The target is ribosomal protein L11 methyltransferase from Hyphomicrobiales, an enzyme that adds methyl groups to a protein of the ribosome; the sequence used may be only one domain of it. The binder is a 68-residue minibinder. Everything below, poses and outcomes alike, was computed, and nothing was tested in an assay.

Target sequence: MQLTDRRKFILEQTRIHPVPHAPSISLHLADEDVDLWHMGEDELEALGLPSPFWAFAWAGGQALARYILDNPEVVAGKHILDFASGSGLVAIAAIKAGARSAVAADIDPFAADAALINATLNSVTIKSTTEDLLNKPPSQYDLICCGDVFYDPDMTKRVLNWLHSSDRSKPTHILVGDPQRSYFPASQLTHLQTYEIPVQRELEDNETKKTSVFTFLPQ

Starting binder sequence: MRELIERFERRTGREFDEMWEFVVVFFIRNFDDPEEALEILEDLIRDEISDPYELFEEVQEILRERRR

The predicted pose of the binder on its target:
């Protein structure tokens, strides 16, 4: 799928919604009114549907965005990385709270494009990258934000190894937003705040998930 | 749908987050027989698939093959 086709797909398969726990930010999100939930004849004839995960405001990302907006000193004047950014929500929140720069990093090109579209929607400027940053040291940022990244044991191991590889001469601060998924590395993190985050489910729009923000203490 | 997801969680011994649930619901909604869909999903995730992105690709391939 070409770049123009990705942007067209994103705009056609989403609707604009305020983020439930960070309502000063709006995103192009999937809802029950779009065809993202169905594999139709066009998708069957093509290579299938693209990955859909960029089209949702996941619980960890919402908690991080809320925390940043409530505590702007954590990002003010700083260079921020939104790792595995999806929709770009955390990067957008960082800029709105006064960050000097924010990069939305996601290996999914739909996520990278969605993040830029969402930034424009919120009148902020961010950068995006599709580079796999886990192959590089994380030392070029003042803050790394990781929302919803602990969804399987291999990803958890890769992220922890990456975070531990930081340059000790210029330590990078880290924030994590997570509903404490099965692979959440609780022993390595310090709790900062807990929220009740509205989440979108197929059958219930009003369901909430207890979601926390943590810091990863540098050695 | 909730009953199906709860049964799936019990049989697999896994607590699924939003990403896993999305893929499970997507597959069930696009499959004709929900009991057969659950059996296929159980086979796919028995320790071999631990990544919801990978599960999404697999279920799409199954749907494509069955509709041919």
């Amino acid at each position: 799928m070409q770049l123009t086709d990705r942007r067209k797909f994103i705009l056609e398969q989403t609707r604009i919604h305020p983020v439930p726990h960070a309502p000063s930010i709006s995103l192009h999100l999937a809802d029950e009114d779009v065809d993202l939930w169905h594999m139709g004849e066009d998708e069957l004839e093509a290579l299938g549907l693209p990955s859909p995960f960029w089209a949702f405001a996941w619980a960890g990302g919402q908690a991080l965005a809320r925390y940043i907006l409530d505590n702007p000193e954590v990002v003010a004047g700083k260079h921020i990385l939104d790792f595995a950014s999806g929709s770009g929500l955390v990067a957008i929140a960082a800029i709105k709270a006064g960050a000097r720069s924010a990069v939305a990093a996601d290996i999914d090109p739909f996520a990278a494009d969605a993040a830029l579209i969402n930034a424009t929607l919120n009148s902020v400027t961010i950068k995006s990258t599709t580079e796999d940053l886990l192959n590089k040291p994380p030392s070029q940022y003042d803050l790394i934000c990781c929302g919803d990244v602990f969804y399987d044991p291999d990803m958890t191991k890769r992220v922890l190894n990456w975070l531990h590889s930081s340059d000790r001469s210029k330590p990078t601060h880290i924030l994590v937003g997570d509903p404490q998924r099965s692979y959440f590395p609780a022993s390595q993190l310090t709790h900062l705040q807990t929220y009740e985050i509205p989440v979108q489910r197929e059958l219930e729009d009003n369901e909430t998930k207890k979601t926390s923000v943590f810091t990863f203490l540098p050695q | 749908m909730r009953e199906l997801i709860e049964r799936f969680e019990r049989r697999t011994g896994r607590e699924f987050d939003e990403m896993w649930e999305f893929v499970v619901v997507f597959f069930i909604r696009n499959f004709d027989d929900p009991e057969e869909a659950l059996e296929i999903l159980e086979d796919l995730i028995r320790d071999e698939i631990s990544d919801p992105y990978e599960l999404f690709e697999e279920v799409q391939e199954i749907l494509r093959e069955r509709r041919r």

The site on the target mixed greasy and charged surface. Its center was nonpolar and largely aromatic, with Leu49, Pro52, Phe53, Trp58 and Tyr151. Around this lay charged residues: Arg181 and Arg201, which are positive, and Asp148, Asp152, Glu202 and Glu204, which are negative. In the starting pose, the binder met the center mainly with its second and fourth helices, while the start of its first helix reached target Leu203 and Glu204.

Each variant was built from the incumbent, the best design so far, and replaced it only if it was predicted to do better. The first incumbent was the starting design.

## Variant 1

This variant carried R2K, F56D and R67L. By the model, it was far less likely to bind than the incumbent, which stayed in place. Binder Arg2, in the first helix, had touched target Leu203 and Glu204. Phe56, in the fourth helix, had sat against target Leu49, Ser51 and Pro52, and Arg67, near the chain's end, had hydrogen-bonded to the backbone of target Met39. The variant gave no reliable pose, so its new contacts cannot be read. A likely factor is that Asp56 put a negative charge against nonpolar Leu49 and Pro52, though the other substitutions may have contributed.

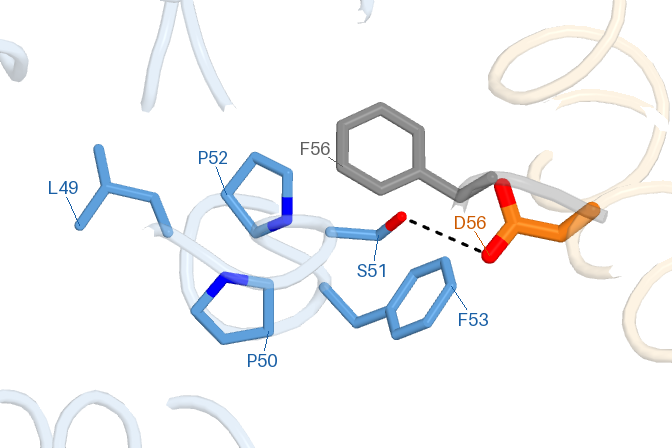
Close-up of F56D, with the old side chain gray, the new one orange and target residues Leu49, Pro50, Ser51, Pro52 and Phe53 blue. Each close-up shows one of several predicted models, with close polar atoms joined by dashes; the text goes by what most predictions agree on, which may be fewer bonds.

## Variant 2

Here the substitutions were M1R and E18K, and together they were expected to hurt badly; the incumbent was kept. Binder Met1 had rested on target Leu203. Glu18, in the second helix, had touched target Trp58 and hydrogen-bonded to the backbone of Ala59, but its negative charge lay close to that of target Asp148. Lysine would remove that repulsion, so the old contacts do not explain the loss. No trustworthy placement came out, and the two changes cannot be separated.

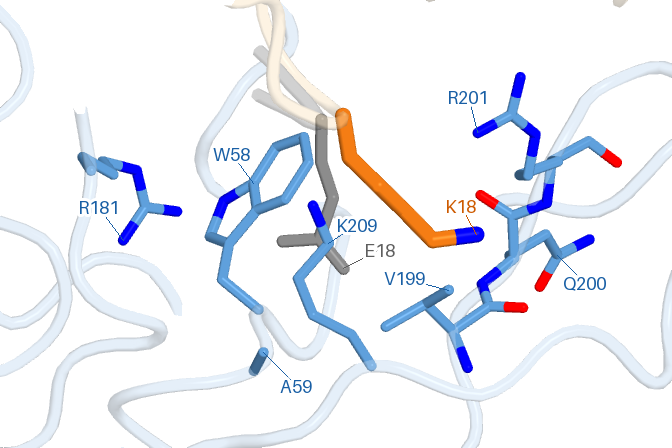
Close-up of E18K, laid onto the earlier design's pose, with target residues Trp58, Ala59, Arg181, Val199, Gln200, Arg201 and Lys209.

## Variant 3

Four substitutions came together: V25L, Y53F, L63I and R67Y. The result was a plain predicted loss, and the incumbent held. Binder Val25 had touched target Glu202, Tyr53 had leaned on target Phe53 and Tyr151, Leu63 had met target Met39, and Arg67 had bonded to that residue's backbone and touched Leu44. Phe53 kept the aromatic ring of Tyr53 and lost only its hydroxyl. With the new pose uncertain, the contacts do not show which change mattered.

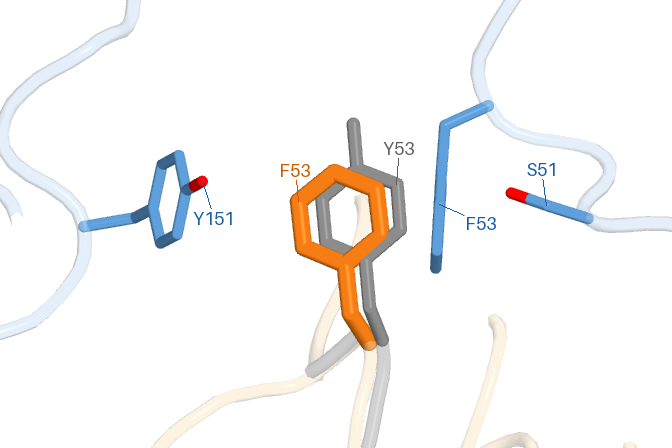
Close-up of Y53F, laid onto the earlier design's pose, with target residues Ser51, Phe53 and Tyr151.

## Variant 4

With E18D, F26W and E57N, the binder was predicted to bind more tightly than the incumbent, and all three substitutions were carried forward. Asp18 kept Glu18's contact with target Trp58 and its hydrogen bond to the backbone of Ala59, and it added a salt bridge to target Arg181. In the same helix, Phe26 had touched target Trp37 and Leu49; Trp26 instead met Leu36 and hydrogen-bonded to the backbone of Val34. Position 57 had no steady contact before or after. The whole binder also shifted, and Asn30 lost its bonds to the backbone of target Trp37 and Met39. The new charge pair with Arg181 may have helped, but the gain belongs to the set.

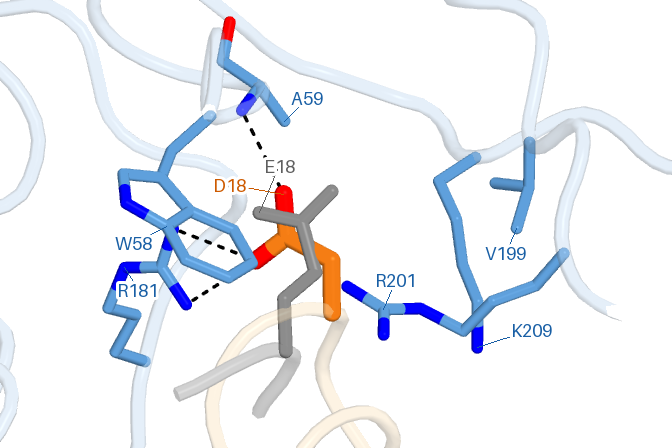
Close-up of E18D, with target residues Trp58, Ala59, Arg181, Val199, Arg201 and Lys209.

## Variant 5

S50L and P52V were tried next, and the model expected a large loss, so the incumbent remained. Binder Ser50, in a loop, had hydrogen-bonded to target Asp152; Leu50 instead used its own backbone to bond to target Tyr183. Val52 still touched Phe53 and Tyr151 on the target, as Pro52 had. Several second-helix residues even gained contacts with target Trp37 and Leu44. These contacts do not explain so large a drop.

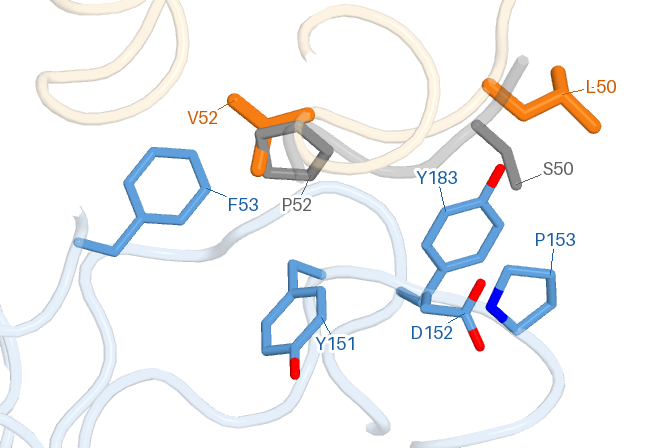
Close-up of S50L and P52V, with target residues Phe53, Tyr151, Asp152, Pro153 and Tyr183.

## Variant 6

M19F, W26I and Y53W made a variant far less likely to bind, by the model, and it was set aside. Binder Met19, in the second helix, had touched target Phe53, Trp58, Tyr151 and Arg181. Trp26 had hydrogen-bonded to the backbone of target Val34, and Tyr53 had rested on Phe53 and Tyr151. The new pose could not be trusted. One plausible cost is that isoleucine, with its purely nonpolar side chain, could not replace the hydrogen bond from Trp26.

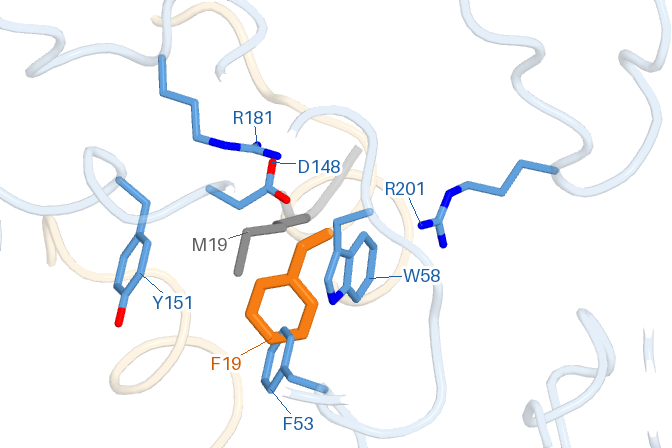
Close-up of M19F, laid onto the earlier design's pose, with target residues Phe53, Trp58, Asp148, Tyr151, Arg181 and Arg201.

## Variant 7

The substitutions D17Q, M19Y and P52Y were predicted to weaken binding greatly, leaving the incumbent unchanged. Binder Asp17, in the loop before the second helix, had formed a salt bridge with target Arg181. Met19 had touched that arginine as well as Phe53, Trp58 and Tyr151, and Pro52 had met the last pair of rings, Phe53 and Tyr151. No dependable pose followed. Glutamine is neutral, so it could not have kept the charge pair with Arg181, which may be part of the loss.

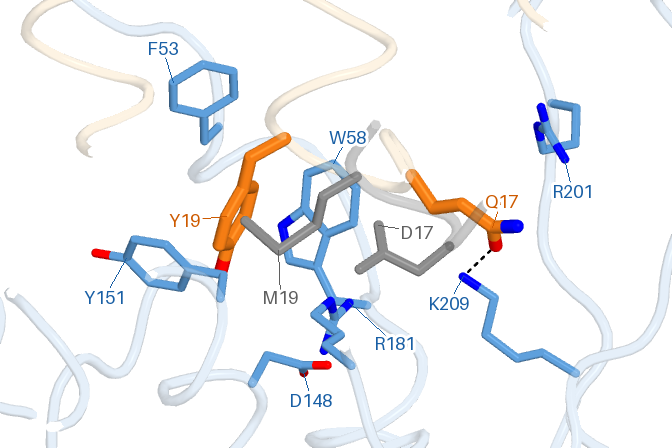
Close-up of M19Y and D17Q, with target residues Phe53, Trp58, Asp148, Tyr151, Arg181, Arg201 and Lys209.

## Variant 8

R14I, E21A, F22K and V23L arrived together and brought a large predicted loss; none was kept. Binder Arg14 had only grazed target Ser182. Glu21 had formed a salt bridge with target Arg201, Phe22 had nestled among target Pro52, Phe56 and Trp58, and Val23 had touched Phe53. The interface could not be placed with confidence. Lysine's charge probably suited those nonpolar surroundings poorly, while alanine gave up the charge that had faced Arg201.

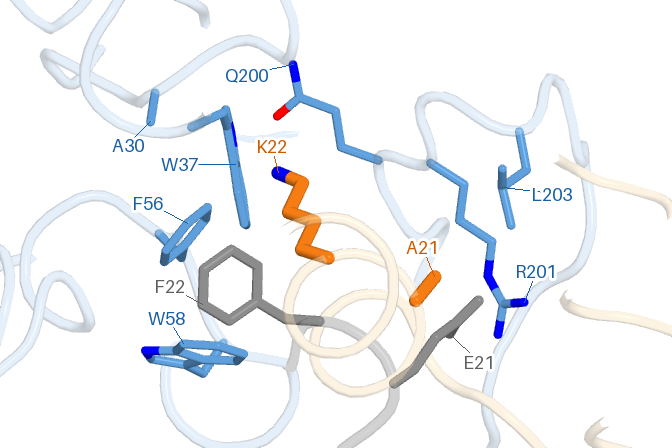
Close-up of F22K and E21A, with target residues Ala30, Trp37, Phe56, Trp58, Gln200, Arg201 and Leu203.

## Variant 9

D18I, E21W and F56V were expected to hurt severely, and the incumbent stood. Binder Asp18 had paired with target Arg181 and bonded to the backbone of Ala59, Glu21 had paired with Arg201, and Phe56 had touched target Leu36, Pro52 and Phe53. The new arrangement was unclear. Isoleucine and tryptophan carry no charge, so both salt bridges would have been lost, a likely cost. Valine at 56 was also smaller and not aromatic, but its share is unknown.

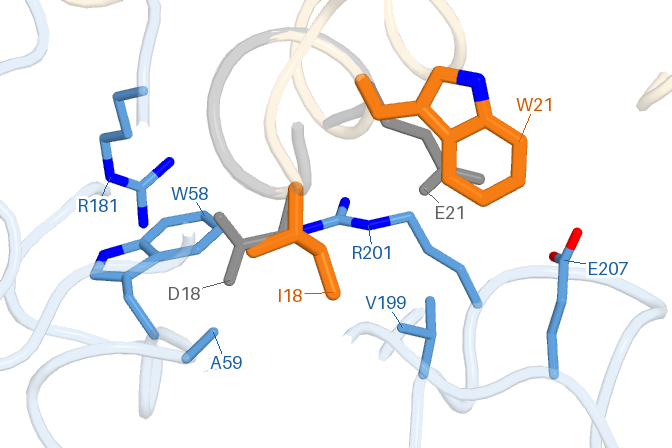
Close-up of D18I and E21W, laid onto the earlier design's pose, with target residues Trp58, Ala59, Arg181, Val199, Arg201 and Glu207.

## Variant 10

By the model, D18E with M19L was far less likely to bind, so the incumbent kept its place. Asp18 had served target Trp58, Ala59 and Arg181, and Met19 had covered Phe53, Trp58, Tyr151 and Arg181. Glutamate keeps the negative charge of aspartate but is longer, which may have suited this spot less well. Leucine came with it, however, and without a reliable pose the two cannot be told apart.

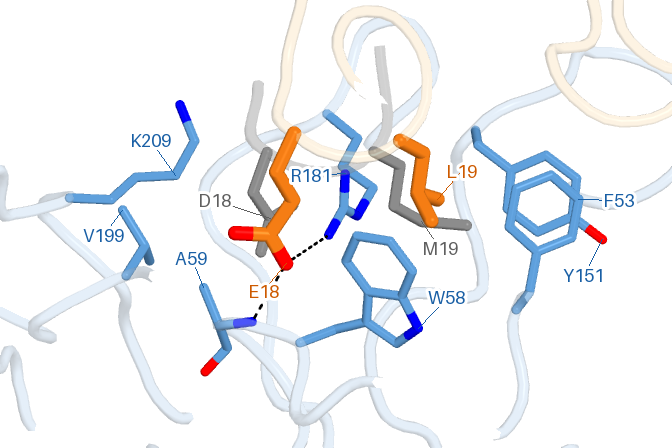
Close-up of M19L and D18E, with target residues Phe53, Trp58, Ala59, Tyr151, Arg181, Val199 and Lys209.

## Variant 11

R14K, M19V, V23I and S50M gave another large predicted loss, and the incumbent was retained. Binder Arg14 had made only slight contact with target Ser182, and Val23 had touched target Phe53. Met19 had reached four target residues, and Ser50 had hydrogen-bonded to Asp152. The model settled on no firm pose. Valine is smaller than methionine and may have covered less of the surface around Phe53 and Trp58, but three other changes came with it.

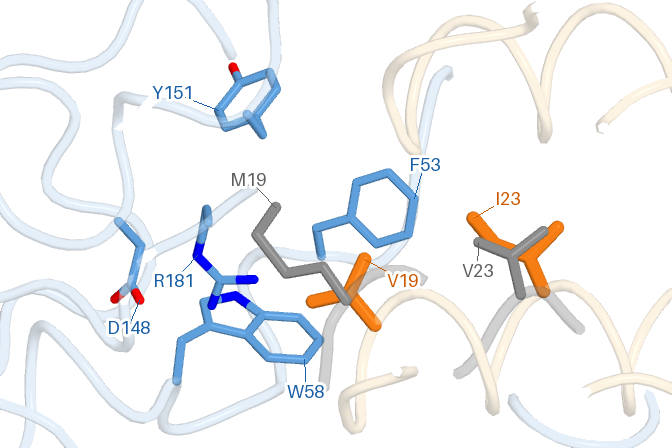
Close-up of M19V and V23I, with target residues Phe53, Trp58, Asp148, Tyr151 and Arg181.

## Variant 12

This variant combined D18I, R29N, S50H and R64Y. It was predicted to bind far more weakly, and the incumbent was unchanged. Asp18 had paired with target Arg181, and Arg29, in the second helix, with target Glu202. Arg64, in the fourth helix, had paired with target Glu41 and Glu45, and Ser50 had bonded to Asp152. The new pose was unreliable. Three charged side chains gave way to uncharged ones, so lost charge pairing is a reasonable inference, though not one that singles out a position.

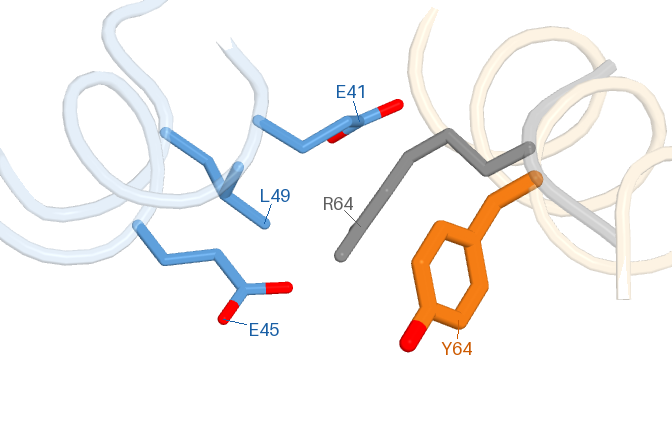
Close-up of R64Y, laid onto the earlier design's pose, with target residues Glu41, Glu45 and Leu49.

## Variant 13

R2S and R64M were expected to hurt badly, and neither was adopted. Binder Arg2 had formed a salt bridge with target Glu204, while Arg64 had paired with Glu41 and Glu45 and touched Leu49. No confident placement emerged. Serine and methionine are both uncharged, so neither could hold an acidic partner as arginine had, which probably contributed.

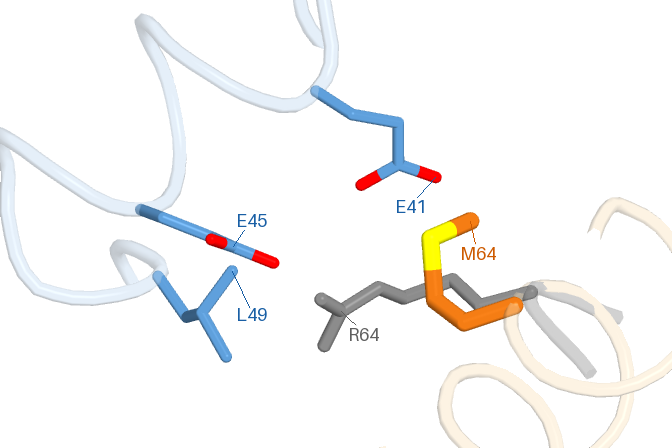
Close-up of R64M, laid onto the earlier design's pose, with target residues Glu41, Glu45 and Leu49.

## Variant 14

V25I, R29K, D51G and E61R together produced a predicted gain, and this variant became the incumbent. Val25 had lacked a steady contact; Ile25 touched target Glu202 and Leu203. Lys29 kept the salt bridge to Glu202 and added a hydrogen bond to the backbone of Glu32. In the loop, Asp51 had sat close to target Asp152, like charge against like, and Gly51 removed that charge. Position 61 had no steady contact either way. Binder Glu21 gained a salt bridge to target Lys209, while Ser50 lost its bond to Asp152. Relief of the repulsion at Asp152 may have helped, but no variant isolated it.

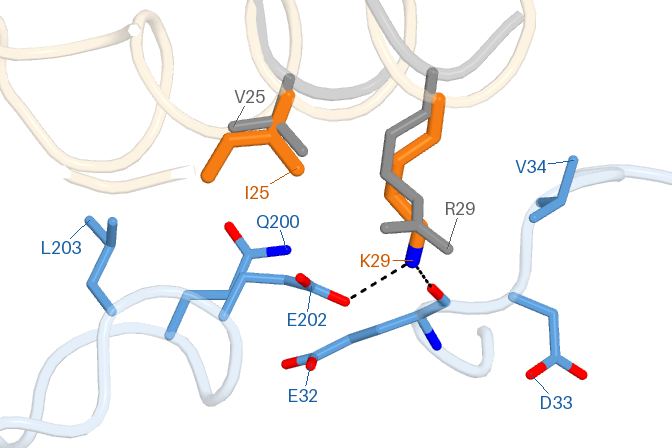
Close-up of R29K and V25I, with target residues Glu32, Asp33, Val34, Gln200, Glu202 and Leu203.

## Variant 15

R2Q and F56R brought a large predicted loss, and the incumbent stayed. Arg2 had paired with target Asp205 and Glu207; neutral Gln2 touched only Glu204. Arg56 hydrogen-bonded to the backbone of target Leu36, Trp37 and Met39, yet the binder moved, and Phe22 lost its contacts with Leu36 and Pro52. The lost charge pairs at position 2 are one likely cost. New hydrogen bonds at 56 did not rescue the variant.

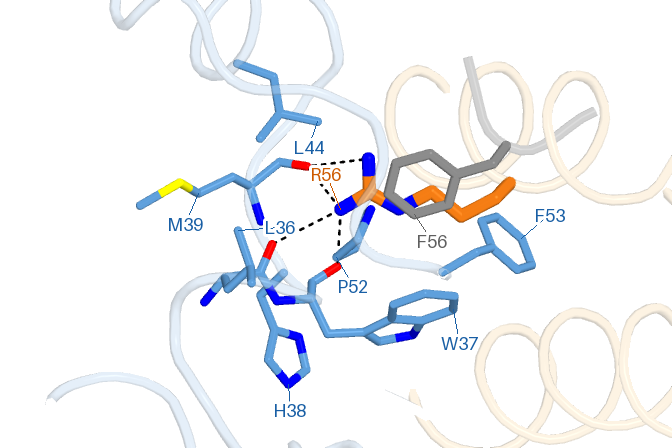
Close-up of F56R, with target residues Leu36, Trp37, His38, Met39, Leu44, Pro52 and Phe53.

## Variant 16

F16L and K29R were predicted to make binding tighter, and both were carried forward. Binder Phe16, in the loop before the second helix, had scarcely met target Lys209; at Leu16, the binder's backbone hydrogen-bonded to that lysine. Arg29 restored the starting residue and kept the salt bridge to Glu202, but gave up the bond to the backbone of Glu32. Glu21 also lost its pairing with Lys209. The contacts show both gains and losses, so they do not settle which substitution helped.

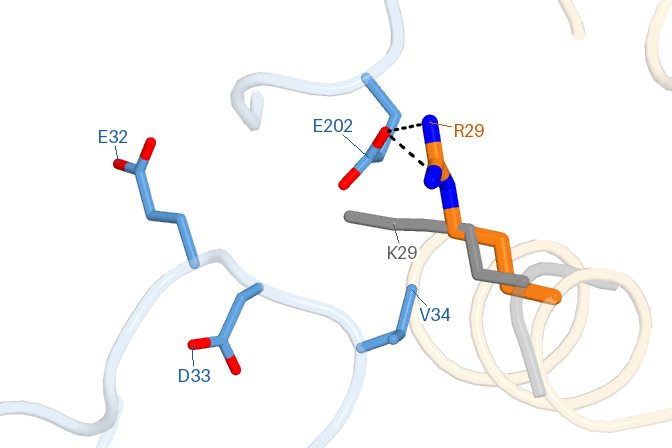
Close-up of K29R, with target residues Glu32, Asp33, Val34 and Glu202.

## The best design

The last incumbent was the best overall, and by the model it was far more likely to bind than the starting design. It differed from the start by F16L, E18D, V25I, F26W, D51G, E57N and E61R.

Final binder sequence: MRELIERFERRTGRELDDMWEFVVIWFIRNFDDPEEALEILEDLIRDEISGPYELFNEVQRILRERRR

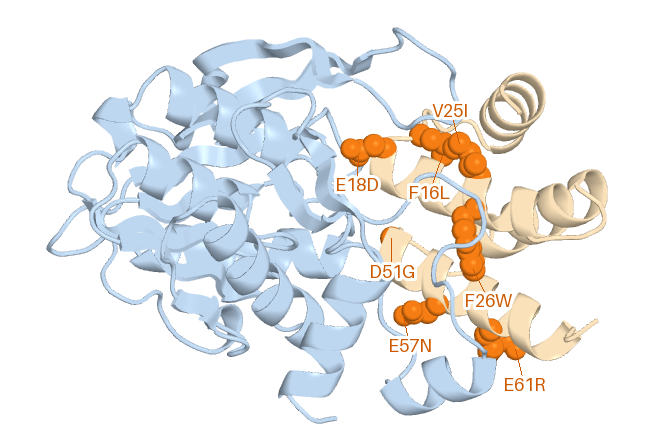
The whole final complex, with the target pale blue, the binder pale orange and the side chains that differ from the start shown as orange spheres.

## What this target wants from a binder

The predictions favor a nonpolar core ringed by matched charges. In the core, binder Met19, Phe22, Val23, Pro52, Tyr53 and Phe56 cover target Leu36, Pro52, Phe53, Trp58 and Tyr151. Every replacement tried at these positions fell in a losing variant, including similar ones such as M19L and Y53F, so the predictions favor leaving them alone. Phe56 is the most tested in kind: acidic, basic and smaller nonpolar substitutes all came with large predicted losses. Trp26 accompanied a gain, and its polar ring nitrogen suits a site where a hydrogen bond to target Val34 was modelled.

Around the core, the predictions favor acids at binder 17 and 18 facing target Arg181, with aspartate preferred to glutamate at 18. They favor arginine at 2 and 64, facing target Glu207 and Glu45, and a basic residue at 29 facing Glu202, where both lysine and arginine appeared in improved designs. Uncharged residues at these positions, and a negative charge near target Asp152, are best avoided. Since every variant combined substitutions, these are patterns to test singly, not proven effects of any one residue.